# Mutating a nanobody against a DUF6150 family protein

A phenylalanine on a β-strand, within a site otherwise rich in acidic loop residues, was the landmark of this target, a DUF6150 family protein from an unclassified Reichenbachiella. The binder was a 112-residue nanobody. Every structure and every effect on binding described here was computed, and none was measured.

Target sequence, possibly one domain of the protein: MISLILFLIFLPWTGFSPSGSQFDPCEIYGKVYVESNPRYAHFRVYEDDSEAFADIIIFDEENTLYADEPGHWSFVDDRDFADVYIYFEKDRNLADFAVYYTDYASFAGCNR

Starting nanobody: EVQLVESGGGLVQAGGSLRLSCVASGITISKKYMAWYRQPPGNERDWVATIVLRATHYADSVKGRFTVSRDNAKNTLYLQMNSLEPEDTATYYCWDFKLDIWGQGTLVTVSS

Backbone model:
Amino acid sequence: MISLILFLIFLPWTGFSPSGSQFDPCEIYGKVYVESNPRYAHFRVYEDDSEAFADIIIFDEENTLYADEPGHWSFVDDRDFADVYIYFEKDRNLADFAVYYTDYASFAGCNR
Amino acid sequence: EVQLVESGGGLVQAGGSLRLSCVASGITISKKYMAWYRQPPGNERDWVATIVLRATHYADSVKGRFTVSRDNAKNTLYLQMNSLEPEDTATYYCWDFKLDIWGQGTLVTVSS
């Protein structure tokens, strides 16, 4: 279960928005379900064609048991078996983070 | 220039099968979020099926009868339609999520 963490109390002048969750995209892994409605997704995600701009490099694990470390995602067809629900955004500025797909499991993970 | 070109439509008797193709040029569709839609005569465009990586989702009305798949070597998206019914009569469109582009459509007519 992904918990939304309540936001830091800022001094009056901060522009920090509490609408987003405090999370590290570099910690996300597991069974992933793609939502068609952003209201039902945990995260808004931008798929970037450039590795350089991605926050996390994703390897699509065919066997869900191997989706067990950051960047190792297994895309599933059944929402009830997913660990994470994502919604794909067309505009990077609307996304919580960006991903890049790799064909090589050893390249998957944090891109910071 | 980026293009999606559908083919494989035609006239088929109820209970029959067709395989639609959507050939992409100017983009590589491997792993991309893509979908099939259809527009019955005189009606709005309806979602049929979605594919992203290996994950697939289907409208209830076609689940178990239609299969979306992708051949990366041919840069082609497929829709295998089995057990066709007259209500499947529509123009079928291929759609790319990221670029928000559509093919020209291919007409499927299912006669009783």

Residues were numbered sequentially along each chain, without an antibody numbering scheme. In the starting model that phenylalanine, Phe88, touched all three of the nanobody's binding loops: Tyr33 in CDR1, Val52 in CDR2 and Phe97 in CDR3. Elsewhere, the binder's lysines and an arginine paired with the target's Glu47, Asp49, Asp60 and Asp103. In each round a script made one mutation in the working design, the best sequence so far, and the two were compared.

Round 1. The predicted effect of p.His57Gln, in CDR2, was strongly positive. Histidine had rested against the target's Tyr33. Glutamine kept that contact and added a hydrogen bond to the backbone of the target's Val34. Its flexible, amide-tipped side chain could probably reach a strand that the rigid histidine ring could not. The mutation entered the working design.

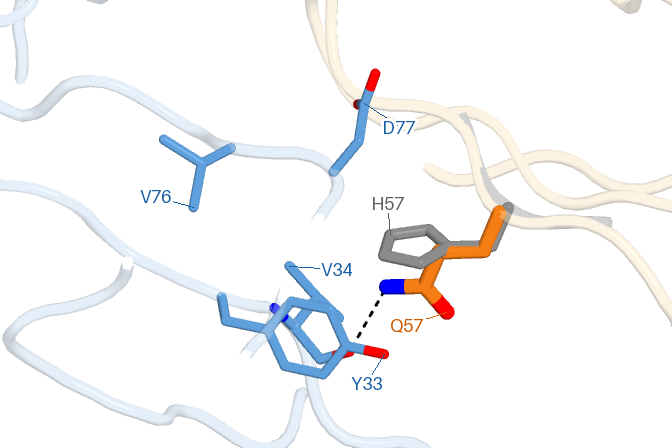
The p.His57Gln mutation near target Tyr33, Val34, Val76 and Asp77, with the old side chain in gray, the new one in orange and target residues in blue. In every panel, a dashed line is a polar contact in that particular model; the description keeps to bonds found in a majority of the models.

Round 2. In CDR3, p.Phe97Tyr was expected to reduce affinity sharply. Phenylalanine had lain against the target's Phe88, Glu89 and Lys90, whereas the tyrosine variant could not be placed on the target with confidence. The only addition was a hydroxyl, which may have lacked either room or a hydrogen-bonding partner. Phe97 stayed.

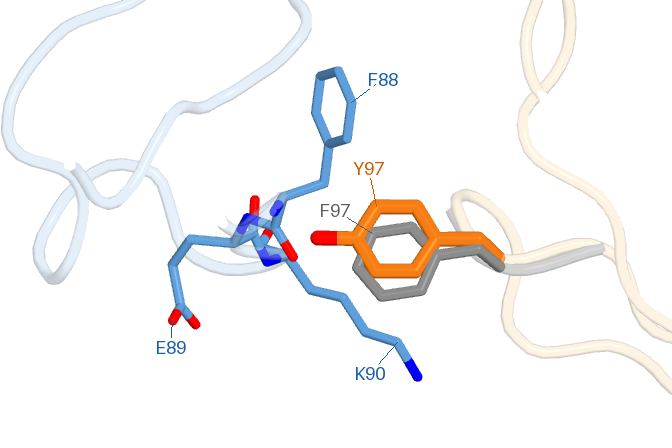
The p.Phe97Tyr mutation beside target Phe88, Glu89 and Lys90.

Round 3. At the same position, p.Phe97Trp had a large negative predicted effect. No reliable binding arrangement emerged to replace phenylalanine's fit along target residues 88 to 90. Tryptophan is also aromatic, but its double ring was plausibly too broad for that space, and it was discarded.

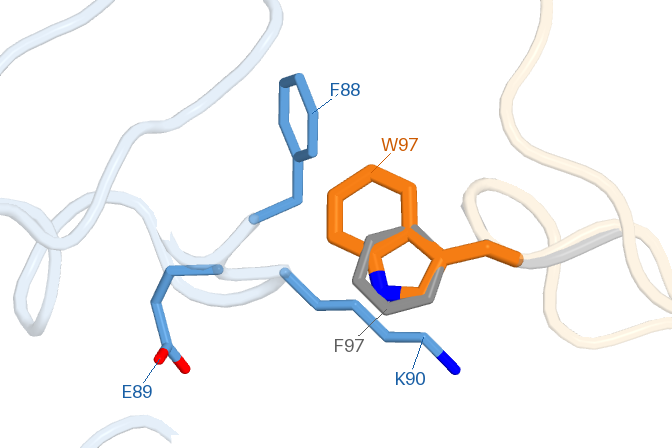
The p.Phe97Trp mutation, drawn with target Phe88, Glu89 and Lys90.

Round 4. Expected affinity fell steeply with p.Lys98Asp in CDR3. Lysine had formed salt bridges with the target's Glu47 and Asp49, plus a hydrogen bond to the Glu47 backbone. With aspartate, the model was unsure where the nanobody sat. A short acidic side chain cannot make those salt bridges and would likely be repelled by both carboxylates. The lysine remained.

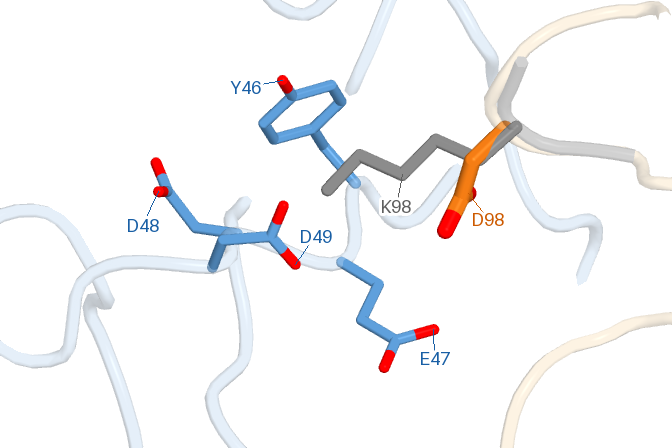
The p.Lys98Asp mutation next to target Tyr46, Glu47, Asp48 and Asp49.

Round 5. For p.Phe97Ile, the predicted effect was strongly negative. Isoleucine kept the position hydrophobic, but without the ring that had met the target's Phe88, Glu89 and Lys90, the complex was poorly defined. Together with tyrosine and tryptophan, this suggested that the site needed phenylalanine's particular size and flat, nonpolar shape. The working design was unchanged.

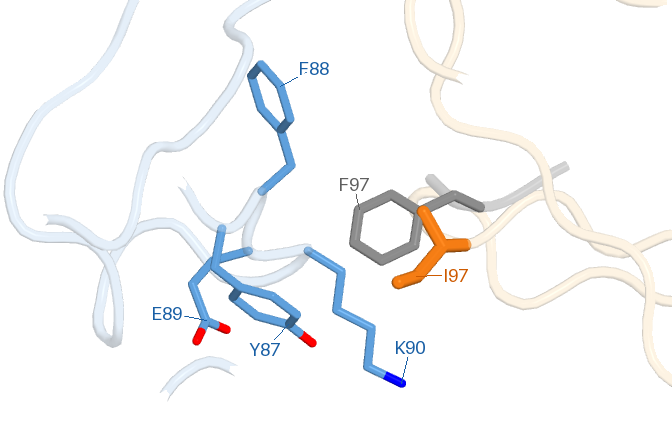
The p.Phe97Ile mutation with target Tyr87, Phe88, Glu89 and Lys90.

Round 6. The CDR2 mutation p.Val52Gly was expected to reduce affinity greatly. Valine had nestled against the target's Val34 and Phe88, and the glycine variant yielded no trustworthy complex. Removing the side chain probably left a gap in this hydrophobic patch and may also have loosened the loop. Valine was retained.

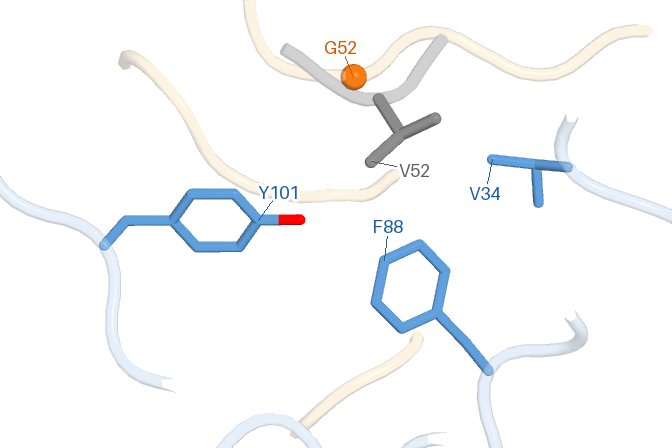
The p.Val52Gly mutation near target Val34, Phe88 and Tyr101.

Round 7. Further along CDR2, p.Thr56Tyr carried a large negative predicted effect. Threonine had hydrogen-bonded to the target's Asp77 through its own backbone, and with tyrosine the binding mode became uncertain. Tyrosine has the same backbone groups, so the contact alone did not explain the result. A bulky ring may have disturbed the shape or approach of the loop. The mutation was dropped.

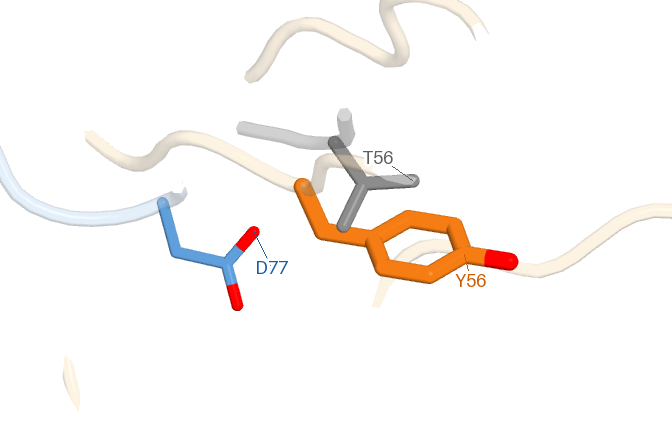
The p.Thr56Tyr mutation beside target Asp77.

Round 8. In CDR1, p.Lys32Arg was expected to enhance affinity by a clear margin. Lysine had made salt bridges with the target's Glu47 and Asp49, yet arginine held no consistent contact with the target. The contacts therefore did not account for the gain, although the mutation did preserve a positive charge on a binder facing an acidic surface. Arg32 joined Gln57 in the working design.

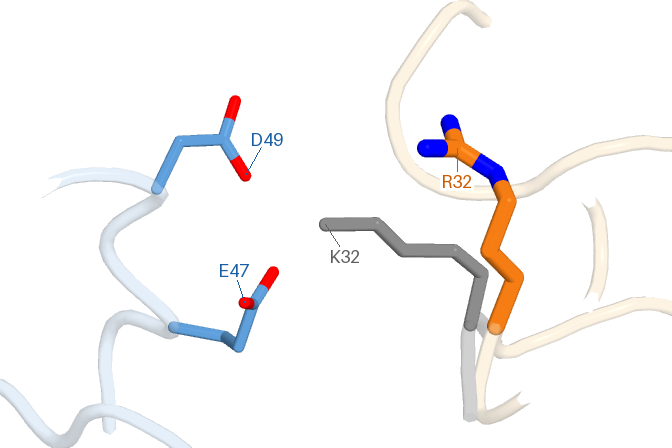
The p.Lys32Arg mutation, shown with target Glu47 and Asp49.

Round 9. With p.Arg54Asn in CDR2, the predicted effect was heavily negative. Arginine had formed a salt bridge with the target's Asp60, hydrogen-bonded to that residue's backbone and leaned on Glu62. Asparagine managed only a hydrogen bond to Glu62. This acidic loop seemed to need both reach and positive charge, and asparagine has neither. Arginine stayed in place.

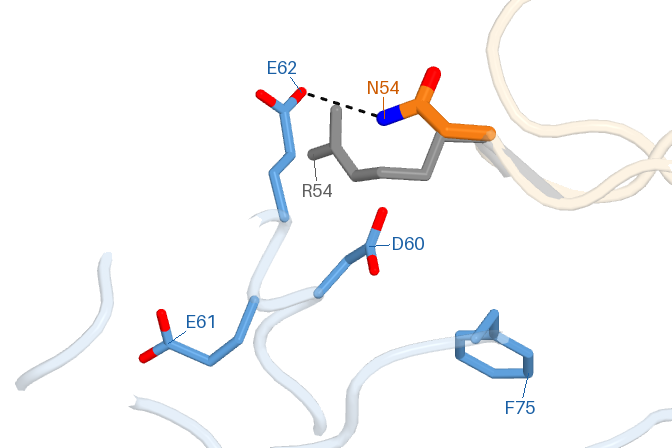
The p.Arg54Asn mutation among target Asp60, Glu61, Glu62 and Phe75.

Round 10. A large reduction in affinity was expected from p.Gln57Phe. The ring touched the target's Tyr33, Val34 and Asp77, but it could not make glutamine's hydrogen bond to the Val34 backbone. The binder's neighboring Thr56 also lost its backbone bond to Asp77. Broader packing apparently did not repay the two lost bonds, consistent with glutamine's earlier advantage over histidine. Gln57 was kept.

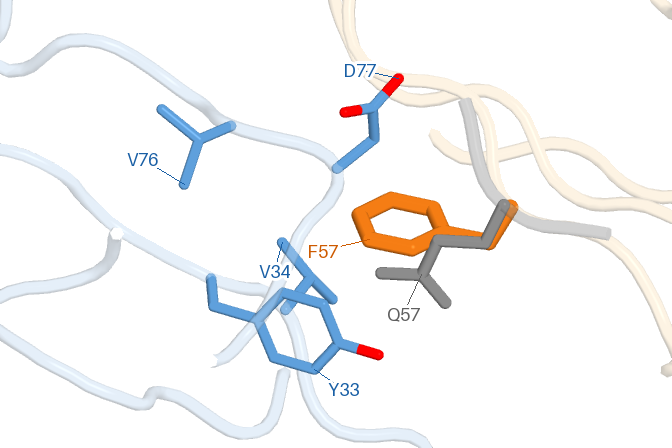
The p.Gln57Phe mutation with target Tyr33, Val34, Val76 and Asp77.

Round 11. The predicted effect of p.Ala55Gly, also in CDR2, was strongly negative. Alanine's methyl group had sat against the target's Phe75, which glycine only grazed. Contacts shifted along the loop: the binder's Val52 left Val34 and gained Phe75, Arg54 gained a bond from its own backbone to Asp60, and Gln57 touched Asp77 while Thr56 lost its bond there. The methyl group may thus have helped seat the whole loop. The mutation was not carried forward.

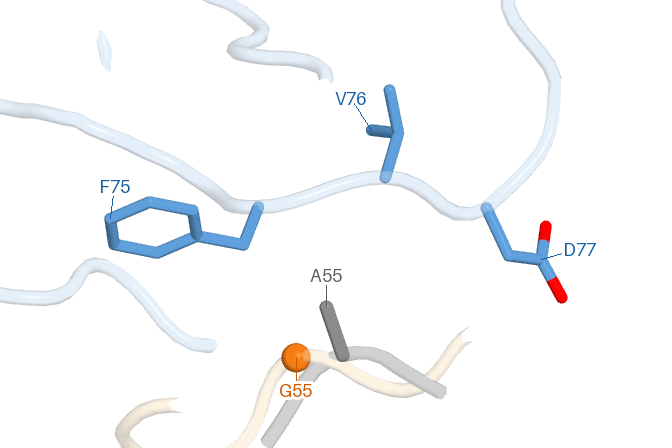
The p.Ala55Gly mutation near target Phe75, Val76 and Asp77.

Round 12. In the binder's CDR1, p.Tyr33Lys was expected to reduce affinity substantially. Tyrosine had lain against the target's Phe88, and the lysine variant had no dependable placement. Although the target was acidic overall, this spot was hydrophobic, and a flexible, charged side chain was probably a poor substitute for a ring. The tyrosine stayed.

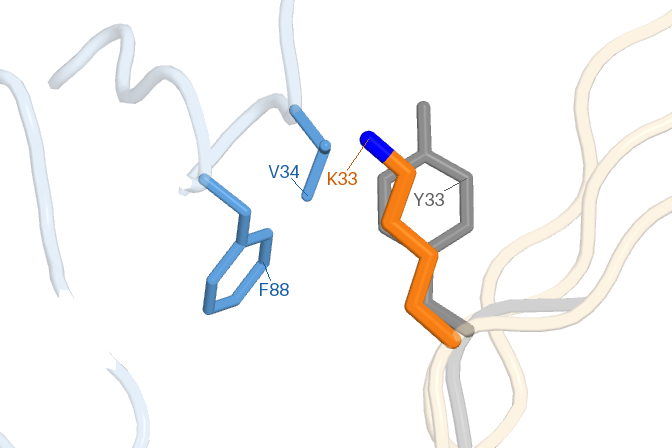
The p.Tyr33Lys mutation facing target Val34 and Phe88.

Round 13. Another CDR1 mutation, p.Lys31Leu, gave a large negative predicted effect. Lysine had done two jobs, packing against the target's Tyr101 and forming a salt bridge with Asp103. Leucine kept only the packing, and a new contact between the binder's Ala55 and the target's Val76 did not compensate. The missing charge pair was the likely cost, and Lys31 remained.

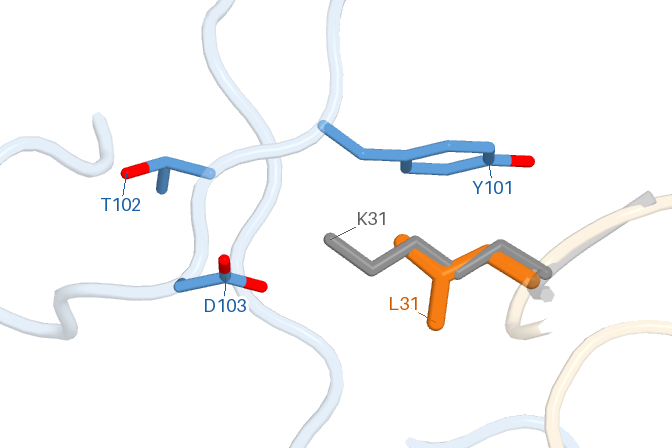
The p.Lys31Leu mutation alongside target Tyr101, Thr102 and Asp103.

Round 14. Back in CDR2, p.Arg54Lys had a clearly positive predicted effect. Like arginine, lysine formed a salt bridge with the target's Asp60 and packed against Glu62. It also packed against Asp60 and now hydrogen-bonded to it through its own backbone, while its side chain bonded to Ser74 and the backbones of Glu61 and Phe75. The binder's Ala55 picked up the target's Val76 too. Lysine kept the reach and charge that asparagine lacked, and its compact tip probably fitted among these oxygens better than arginine's wide, flat one. It was adopted into the working design.

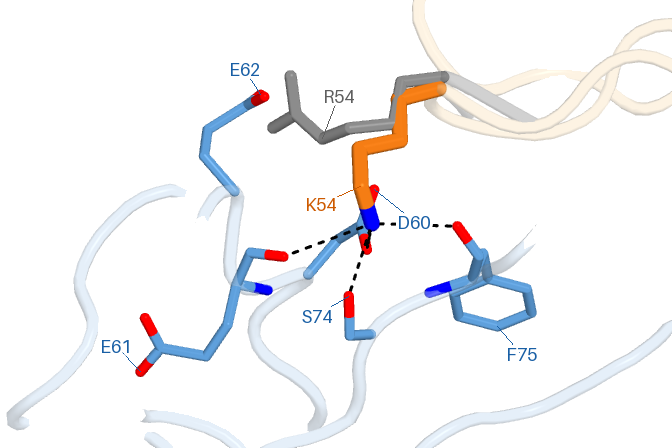
The p.Arg54Lys mutation among target Asp60, Glu61, Glu62, Ser74 and Phe75.

Round 15. Affinity was expected to drop far with p.Tyr33Ser in the binder's CDR1. In the working design, this tyrosine now touched both Val34 and Phe88 of the target. The serine variant gave no convincing bound structure. Serine offers a hydroxyl but no ring, so this result and the lysine one both pointed to the ring's packing as the likely contribution. Tyrosine was retained.

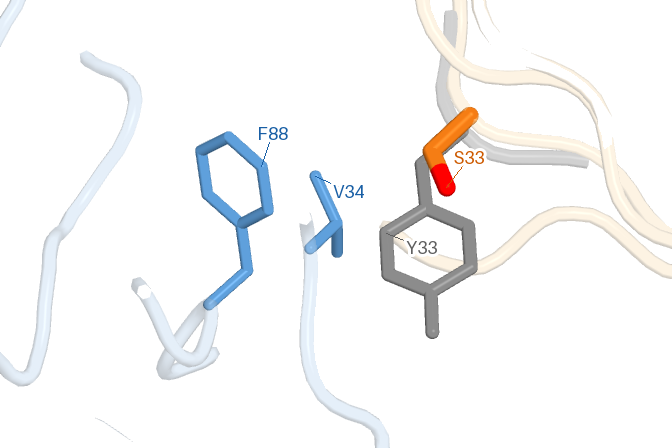
The p.Tyr33Ser variant laid onto the earlier design's pose, with target Val34 and Phe88.

Round 16. For p.Leu53Tyr in CDR2, the predicted effect was strongly negative. Tyrosine touched the same target residues as leucine: Asp60, Phe75 and Tyr101. The one loss lay in another loop, where the binder's Lys98 gave up its salt bridge with Glu47. The local contacts offered no explanation, though the larger ring may have nudged the nanobody out of position. Leu53 stayed.

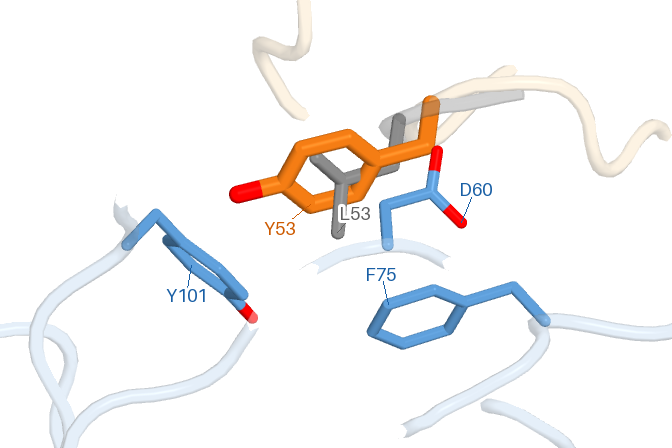
The p.Leu53Tyr mutation with target Asp60, Phe75 and Tyr101.

Round 17. The CDR2 mutation p.Thr56Phe was expected to reduce affinity by a wide margin. The backbone bond to the target's Asp77 survived, but contacts were lost in all three binder loops: Lys31 no longer packed against Tyr101, Lys54 lost the bond from its backbone to Asp60, and Lys98 lost its salt bridge with Glu47. With the tyrosine result, this suggested that a large ring here unsettled the overall fit. Threonine remained.

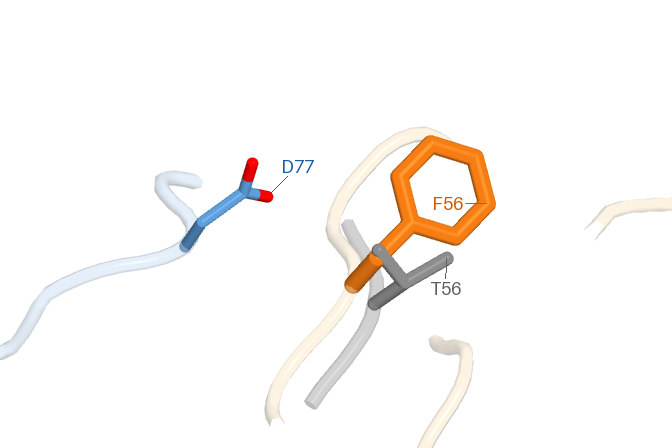
The p.Thr56Phe mutation next to target Asp77.

The best design overall carried p.Lys32Arg + p.Arg54Lys + p.His57Gln. Its interface was modelled with confidence, and its predicted binding was far better than that of the starting nanobody.

Final nanobody: EVQLVESGGGLVQAGGSLRLSCVASGITISKRYMAWYRQPPGNERDWVATIVLKATQYADSVKGRFTVSRDNAKNTLYLQMNSLEPEDTATYYCWDFKLDIWGQGTLVTVSS

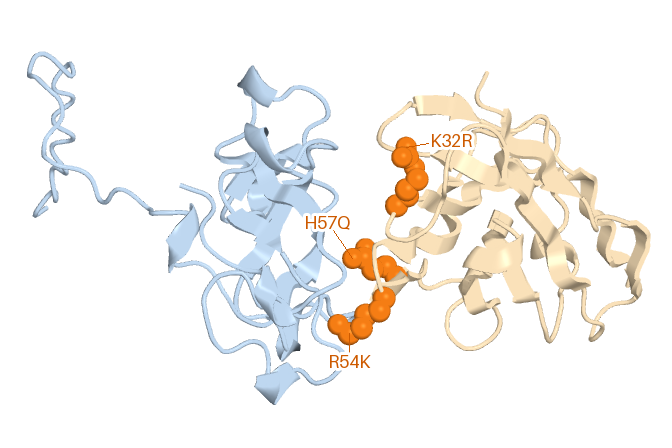
The whole final complex, with the target in pale blue, the binder in pale orange and the side chains that differ from the start as orange spheres.

The predictions favored closely fitted packing on the target's hydrophobic residues. Around Val34 and Phe88, that meant tyrosine at binder position 33, valine at 52 and, specifically, phenylalanine at 97. Against the target's Phe75, leucine at 53 and alanine at 55 were preferred. At 57, glutamine did best, probably because it could both pack on the target's Tyr33 and bond to the Val34 backbone.

For the acidic loops, the predictions favored long, positive side chains: binder Lys31 for Asp103, Lys98 for Glu47 and Asp49, and Lys54 for Asp60 and the oxygens around it. Arginine was preferred at 32 without an evident contact to explain it. The binder's Asp100 paired with the target's Lys90, but was never varied.

The predictions argued against removing or reversing the charges at binder positions 31, 54 and 98, trimming 52 or 55 to glycine, trading the ring at 33 for a lysine or serine, and placing large aromatic side chains at 53, 56 or 57.